Scientist: What is the target?

Colleague: It is a putative gamma-glutamylcyclotransferase from Chlorellaceae, possibly just one domain. The site spans loops and helices, with acidic side chains beside aromatic and other nonpolar ones.

Scientist: The target sequence is: MVVLPSRSGIDLGSERLRHRFTIGWALMTDIFVYGTLQYPEVLRALIGRVPDLTPATLTGYRRYCVSQQVFPAIIPGEADDSVKGYTLYGLNAHEVKVMDEFESEEYVKTAGAVLNAETGRPESVLYYVWHPSLESQLERRSWSPEAFREQHLQAYTKMCIEFAAELRSRAQW

The starting design, a 67-residue minibinder, is: MERRKLRRYSKRSIFAIIIALVTNIEALRKMLLTGDYSEEEAREVIEKIEKYIEKLEEMLEDYMEER

The two are predicted to dock like this:
Amino acid sequence: MVVLPSRSGIDLGSERLRHRFTIGWALMTDIFVYGTLQYPEVLRALIGRVPDLTPATLTGYRRYCVSQQVFPAIIPGEADDSVKGYTLYGLNAHEVKVMDEFESEEYVKTAGAVLNAETGRPESVLYYVWHPSLESQLERRSWSPEAFREQHLQAYTKMCIEFAAELRSRAQW
Amino acid sequence: MERRKLRRYSKRSIFAIIIALVTNIEALRKMLLTGDYSEEEAREVIEKIEKYIEKLEEMLEDYMEER
Repeated sequence: MVVLPSRSGIDLGSERLRHRFTIGWALMTDIFVYGTLQYPEVLRALIGRVPDLTPATLTGYRRYCVSQQVFPAIIPGEADDSVKGYTLYGLNAHEVKVMDEFESEEYVKTAGAVLNAETGRPESVLYYVWHPSLESQLERRSWSPEAFREQHLQAYTKMCIEFAAELRSRAQW
Repeated sequence: MERRKLRRYSKRSIFAIIIALVTNIEALRKMLLTGDYSEEEAREVIEKIEKYIEKLEEMLEDYMEER
């Protein structure tokens, strides 16, 4: 059985690469994030760490503001549309469950590929696409990462801390 | 396997509106305590508060529906 090499965030020396292959790739997940999950403060609040991350681009999608919310969403666009964000590497099953609960039913977890901005190579990832039934909640204006960071990140991080604490208080968490 | 009606708003979305509301209330409180604001600035914050309250009421009605 031929196991494909792992990507980013792992020292590619033979010992670490061999260890990754032995443990198996199905236990770890790479997720492309394009909105509020790209900020270290939010990641620490939700999953308790900042995963290794690399700038990446998802083609074929557009990113919009969600009506009366500070967070964005993507939906399919034209082939030459793209969304800049980051690939988070090596998320464990619990961390993915936390992200799935955070994005909830408003998003559909989707498989695809992004271009790694540092290597120029495609990478298989998961990402969250706005649920098609809820498209009427989107405003047809682009979401600004800079405006979010300047105006909303601190309060949003506090919300994420409270969200994570409530989640941990449940019996199955 | 149960089929459920899709909620229009998640718990995260509701939390985000609550934080936005609190943030604007704190902004208004600061304006009142310092006096450092224009009428236009105060009106804009009050209008945001009113819109967030209306949104929160809508979101809670949707979230509280049986599924």

How do they meet?

Colleague: The binder's opening loop and first helix make most of the contacts. All the structures and outcomes here come from computation, not measurement.

Scientist: What does Y9S do in that opening loop?

Colleague: This mutant ranks far lower, so the parent sequence stays. The binder's Tyr9 only grazes the target's Glu106 and Gln137, and with serine no reliable binding arrangement emerges. Such light contacts don't explain so large a drop.

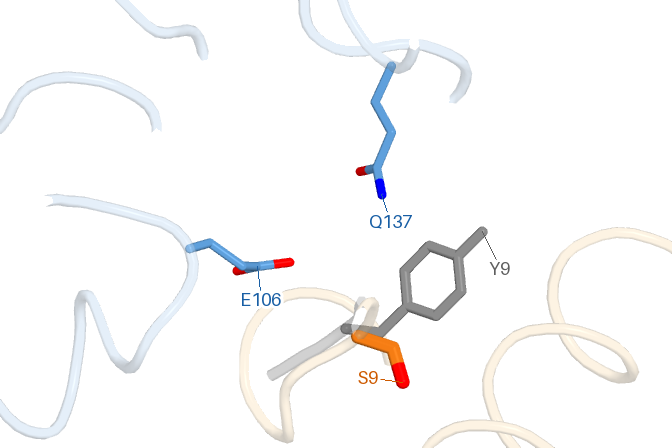
Y9S near the target's Glu106 and Gln137, with the old side chain gray, the new one orange and target residues blue. Here and below, any dashes link polar atoms that lie close in one sampled model; some don't hold up in repeat predictions, and the text doesn't count them.

Scientist: And R12Y, in the first helix?

Colleague: It is computed to be strongly unfavorable. Arg12 lies against the target's Phe71, Phe102 and Met159, forms a salt bridge with Glu103 and hydrogen-bonds to Tyr156. The mutant can't be placed with confidence, perhaps because tyrosine lacks arginine's charge and flexible reach.

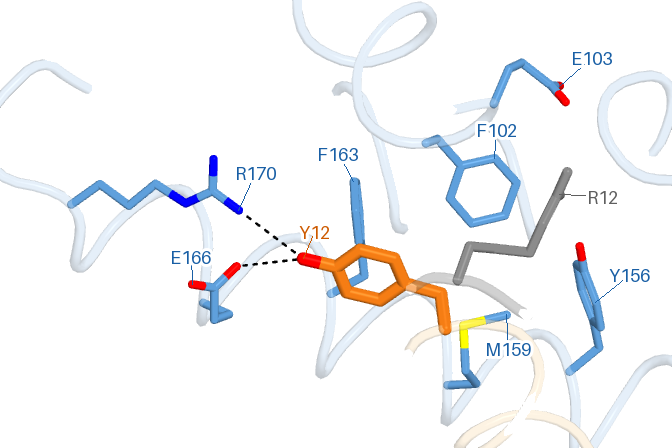
R12Y with the target's Phe102, Glu103, Tyr156 and Met159.

Scientist: How does F15D fare?

Colleague: It ranks lower. Phe15 rests on the target's Met159, Glu162 and Phe163, while the aspartate mutant's position is uncertain. A negative charge probably suits neither the nonpolar surface nor the neighboring glutamate.

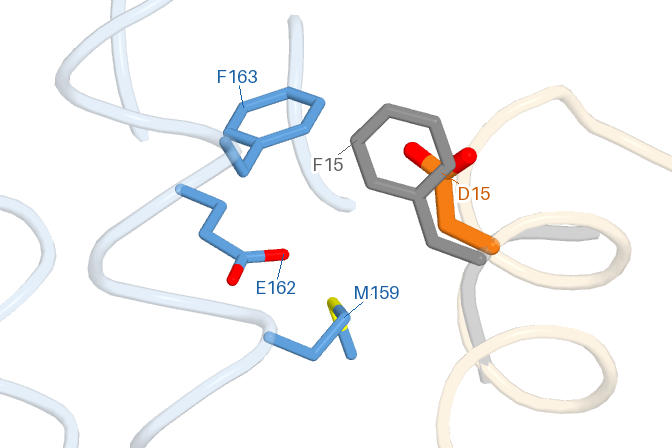
F15D beside the target's Met159, Glu162 and Phe163.

Scientist: What about A16E, next door?

Colleague: That change is computed to be unfavorable. Ala16 lightly touches the target's Gln69, Phe71 and Met159, and glutamate leaves the complex ill-defined. A longer, charged side chain may be hard to accommodate there.

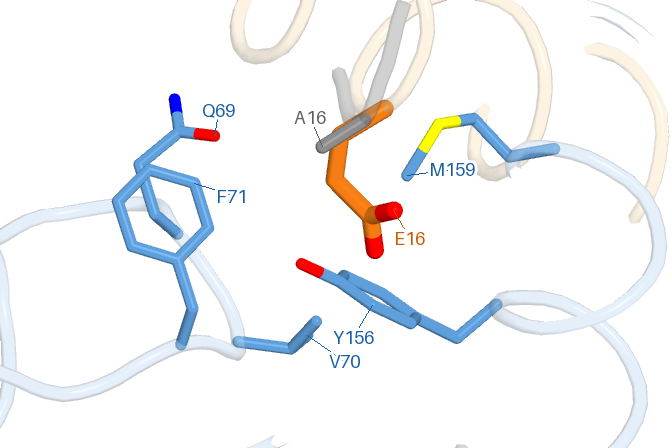
A16E near the target's Gln69, Phe71 and Met159.

Scientist: What happens with K55E, in the second helix?

Colleague: The mutant ranks much lower. Lys55 leans on the target's Gln68, and with glutamate there is no dependable model of the complex. Reversing the charge near an acidic site could be costly, though the Gln68 contact alone doesn't account for it.

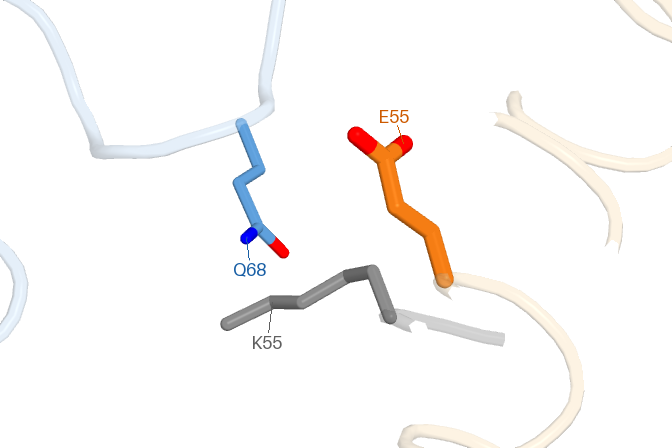
K55E beside the target's Gln68.

Scientist: Back in the first helix, what about S13R?

Colleague: It ranks about level and isn't kept. Ser13 hydrogen-bonds to the target's Glu106 and, through the backbone, to Gln69. Arginine instead lies along Gln69 and Phe71, forms a salt bridge with Glu106 and hydrogen-bonds to Gln137. The binder's Arg12 gains contacts with the target's Tyr107 and Phe163, while Lys55 loses Gln68. The gains and losses may cancel.

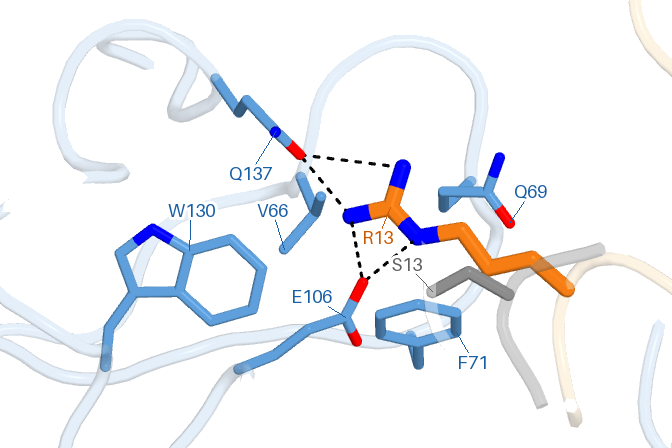
S13R among the target's Gln69, Phe71, Glu106 and Gln137.

Scientist: Does I17L matter?

Colleague: Its rank is essentially unchanged, so Ile17 stays. Both side chains just brush the target's Gln68 and Gln69, as suits a swap between similar residues. The binder's Lys11 loses contact with the target's Phe163 at no apparent cost.

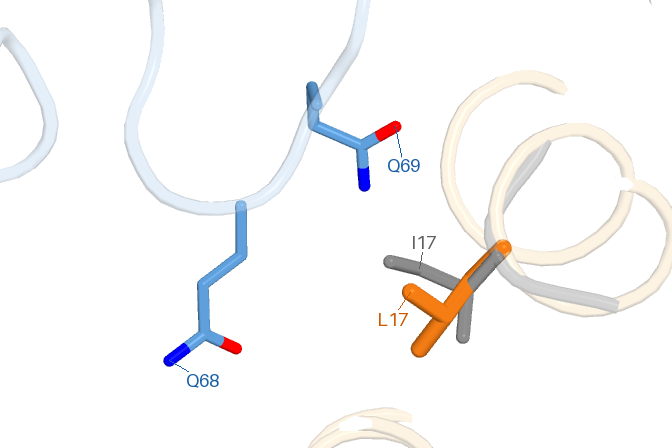
I17L near the target's Gln68 and Gln69.

Scientist: And R7A, in the opening loop?

Colleague: It is computed to be very unfavorable. Arg7 has only marginal contact with the target's Glu105 and Leu134, yet the alanine mutant has no clear placement. Its charge may help near the acidic loop, but that is an inference.

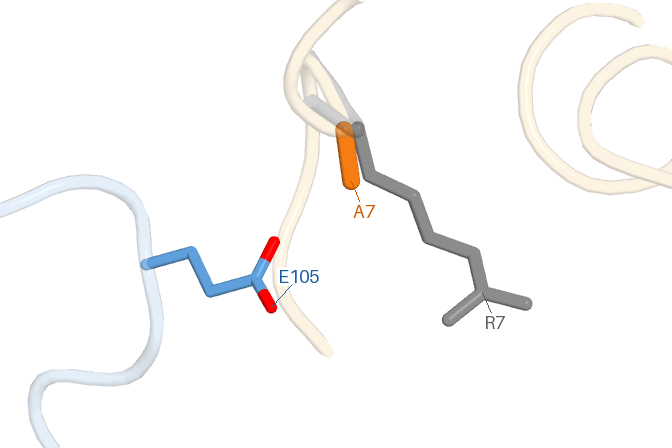
R7A near the target's Glu105.

Scientist: What does a ring do, with I17F?

Colleague: The change is computed to be neutral and isn't carried forward. Phenylalanine settles against the target's Gln68, which isoleucine only skims. Extra bulk against this polar residue seems to add little.

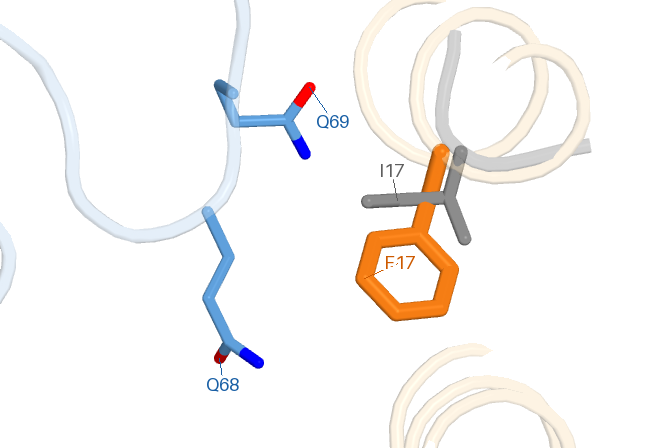
I17F beside the target's Gln68 and Gln69.

Scientist: How about A16G?

Colleague: This one ranks lower, with no trustworthy binding geometry. Glycine removes the methyl group near the target's Gln69, Phe71 and Met159, and tends to destabilize helices. Together with A16E, that suggests a preference for a small, helix-friendly side chain.

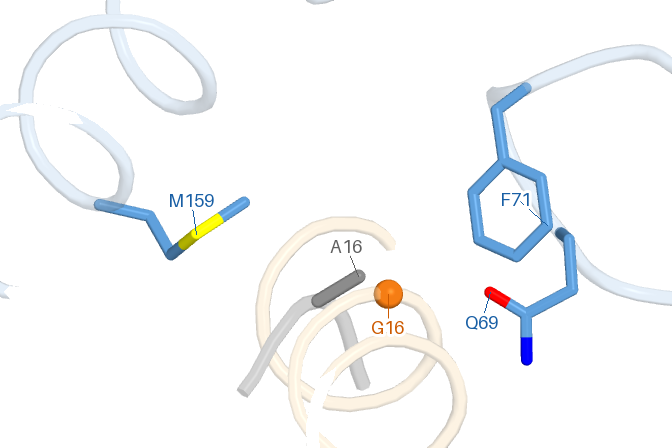
A16G near the target's Gln69, Phe71 and Met159.

Scientist: Farther along that helix, what does T23Q do?

Colleague: It ranks higher and becomes the parent sequence. Thr23 has no consistent contact with the target, whereas glutamine reaches its Ala155. The longer side chain probably extends the interface, and glutamine generally suits a helix better.

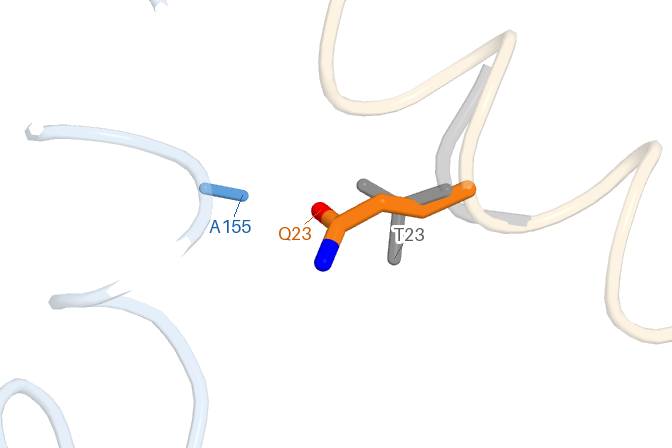
T23Q beside the target's Ala155.

Scientist: On that parent sequence, how is S13K?

Colleague: It ranks far lower. Serine's hydrogen bonds to the target's Gln69 and Glu106 give way to an uncertain complex. Arginine was tolerated in the earlier parent sequence, so length or positive charge alone is unlikely to be the cause. Lysine may be less able to reproduce the hydrogen bonding.

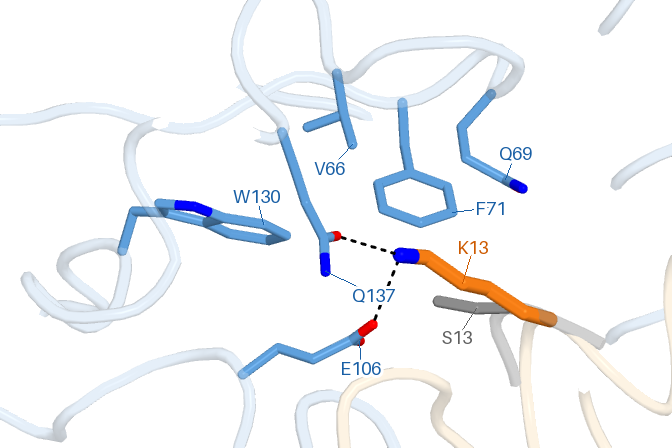
S13K among the target's Gln69, Phe71, Glu106 and Gln137.

Scientist: And R12D?

Colleague: The change is computed to be highly unfavorable. Here Arg12 contacts the target's Phe71, Phe102, Met159 and Phe163, and still bonds with Glu103 and Tyr156. The mutant can't be reliably positioned. Aspartate is probably too short for that surface, and it would repel Glu103.

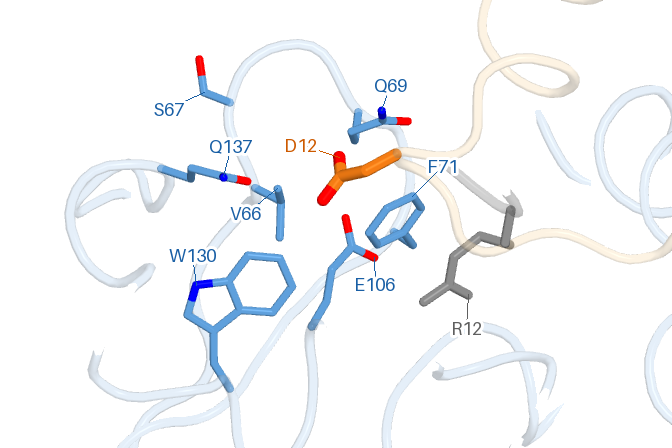
R12D laid onto the earlier design's pose, with the target's Gln69, Phe71 and Glu106.

Scientist: What comes of F15L?

Colleague: It is computed to be favorable, and the parent sequence now carries F15L/T23Q. Leucine sits against the target's Met159 and Phe163, just as phenylalanine does, so the contacts don't explain the gain. Given F15D, the position seems to need nonpolar character, though not a ring.

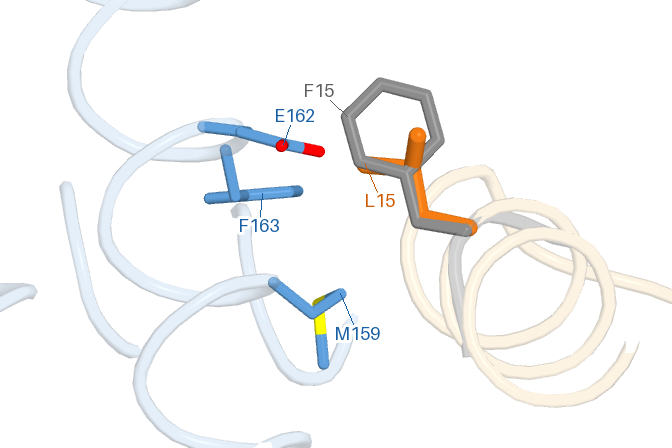
F15L beside the target's Met159, Glu162 and Phe163.

Scientist: How does A20L compare?

Colleague: This mutant ranks higher, so Leu20 joins the parent sequence. Alanine makes no lasting contact, but leucine nestles against the target's Gln69 and Val70. The binder's Ile19 shifts from Met159 to Tyr156, and Ile17 loses Gln69. Its Gln23 leaves Ala155 and hydrogen-bonds to His152 and the backbone of Gln151. Both the added nonpolar contact and this resettling may contribute.

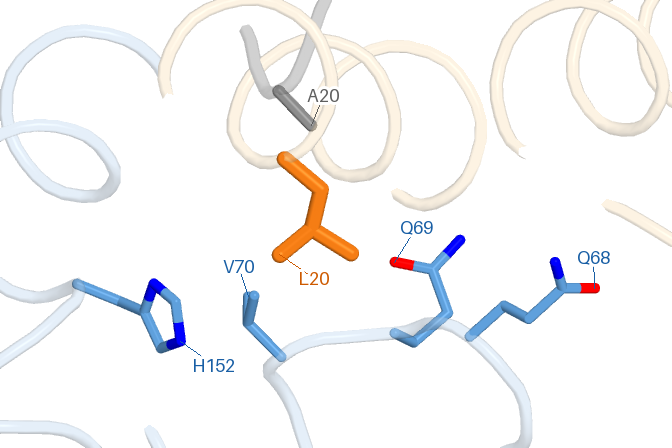
A20L near the target's Gln68, Gln69, Val70 and His152.

Scientist: What about R8K, in the opening loop?

Colleague: It ranks about the same, and Arg8 stays. Either residue lies against the target's Leu134 and makes a backbone hydrogen bond to Gln137, so arginine's particular tip seems unnecessary. The binder's Tyr9 also gains closer contact with Gln137, without evident benefit.

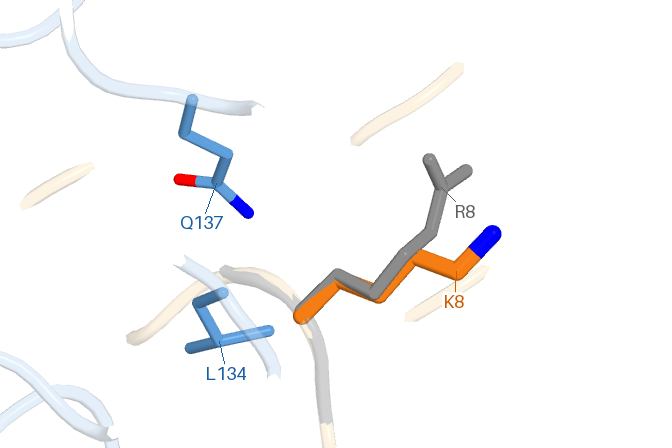
R8K beside the target's Leu134 and Gln137.

Scientist: And E41D, in the second helix?

Colleague: That is computed to be neutral and isn't adopted. Neither residue keeps contact with the target, and the charge is preserved, so little effect is expected.

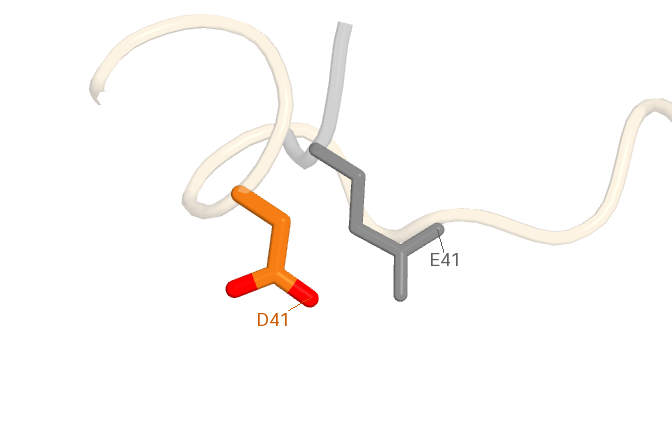
E41D, with no target residue close enough to be drawn.

Scientist: What does R12Y do in the current parent sequence?

Colleague: It again ranks far lower, with no convincing placement. Arg12 now lies against the target's Phe71 and Phe102 and forms salt bridges with Glu103 and Glu106. Tyrosine cannot supply those charge pairs, which likely matters.

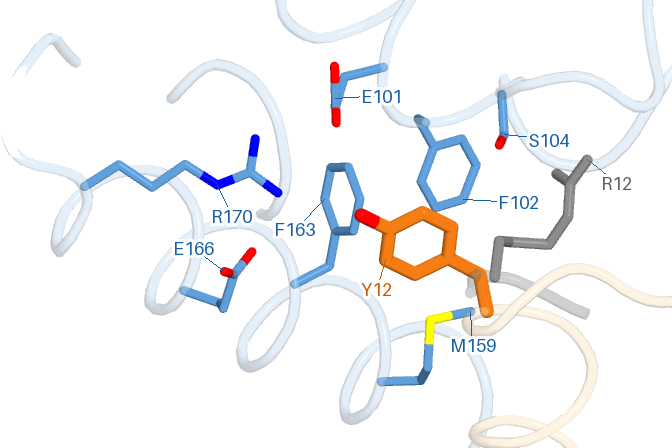
R12Y with the target's Phe102, Met159 and Phe163.

Scientist: Which design comes out best overall?

Colleague: F15L/A20L/T23Q ranks far higher than the start, and its interface is predicted with confidence. Its sequence is: MERRKLRRYSKRSILAIIILLVQNIEALRKMLLTGDYSEEEAREVIEKIEKYIEKLEEMLEDYMEER

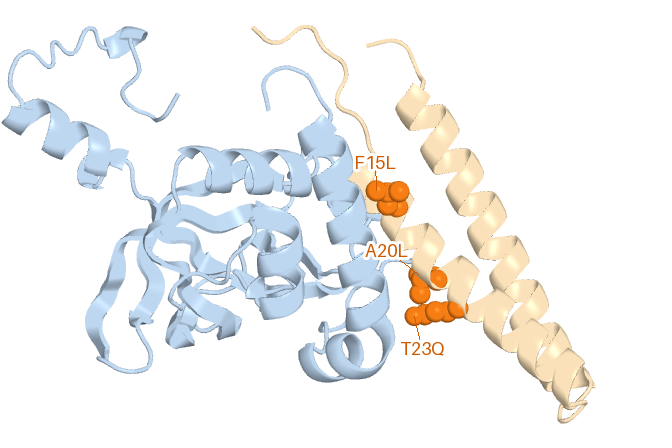
The final complex, with the target pale blue, the binder pale orange and the side chains that differ from the start as orange spheres.

Scientist: So what does this target want from a binder?

Colleague: The predictions favor arginine at binder position 12, spanning the target's Phe71 and Phe102 and pairing with Glu103 and Glu106. Along that helix, they favor serine or possibly arginine at 13, leucine at 15 against Met159, and alanine at 16. Leucine at 20 covers Gln69 and Val70, and glutamine at 23 hydrogen-bonds to Gln151 and His152.

They also favor keeping Arg7, Tyr9 and Lys55, despite their modest contacts. The binder's Leu6, Ser10, Lys11 and Ile19 contribute contacts too, but are untested, while positions 8, 17 and 41 tolerate the changes tried. The changes to avoid are acidic residues at 12, 15, 16 or 55, tyrosine at 12, lysine at 13, glycine at 16, alanine at 7 and serine at 9.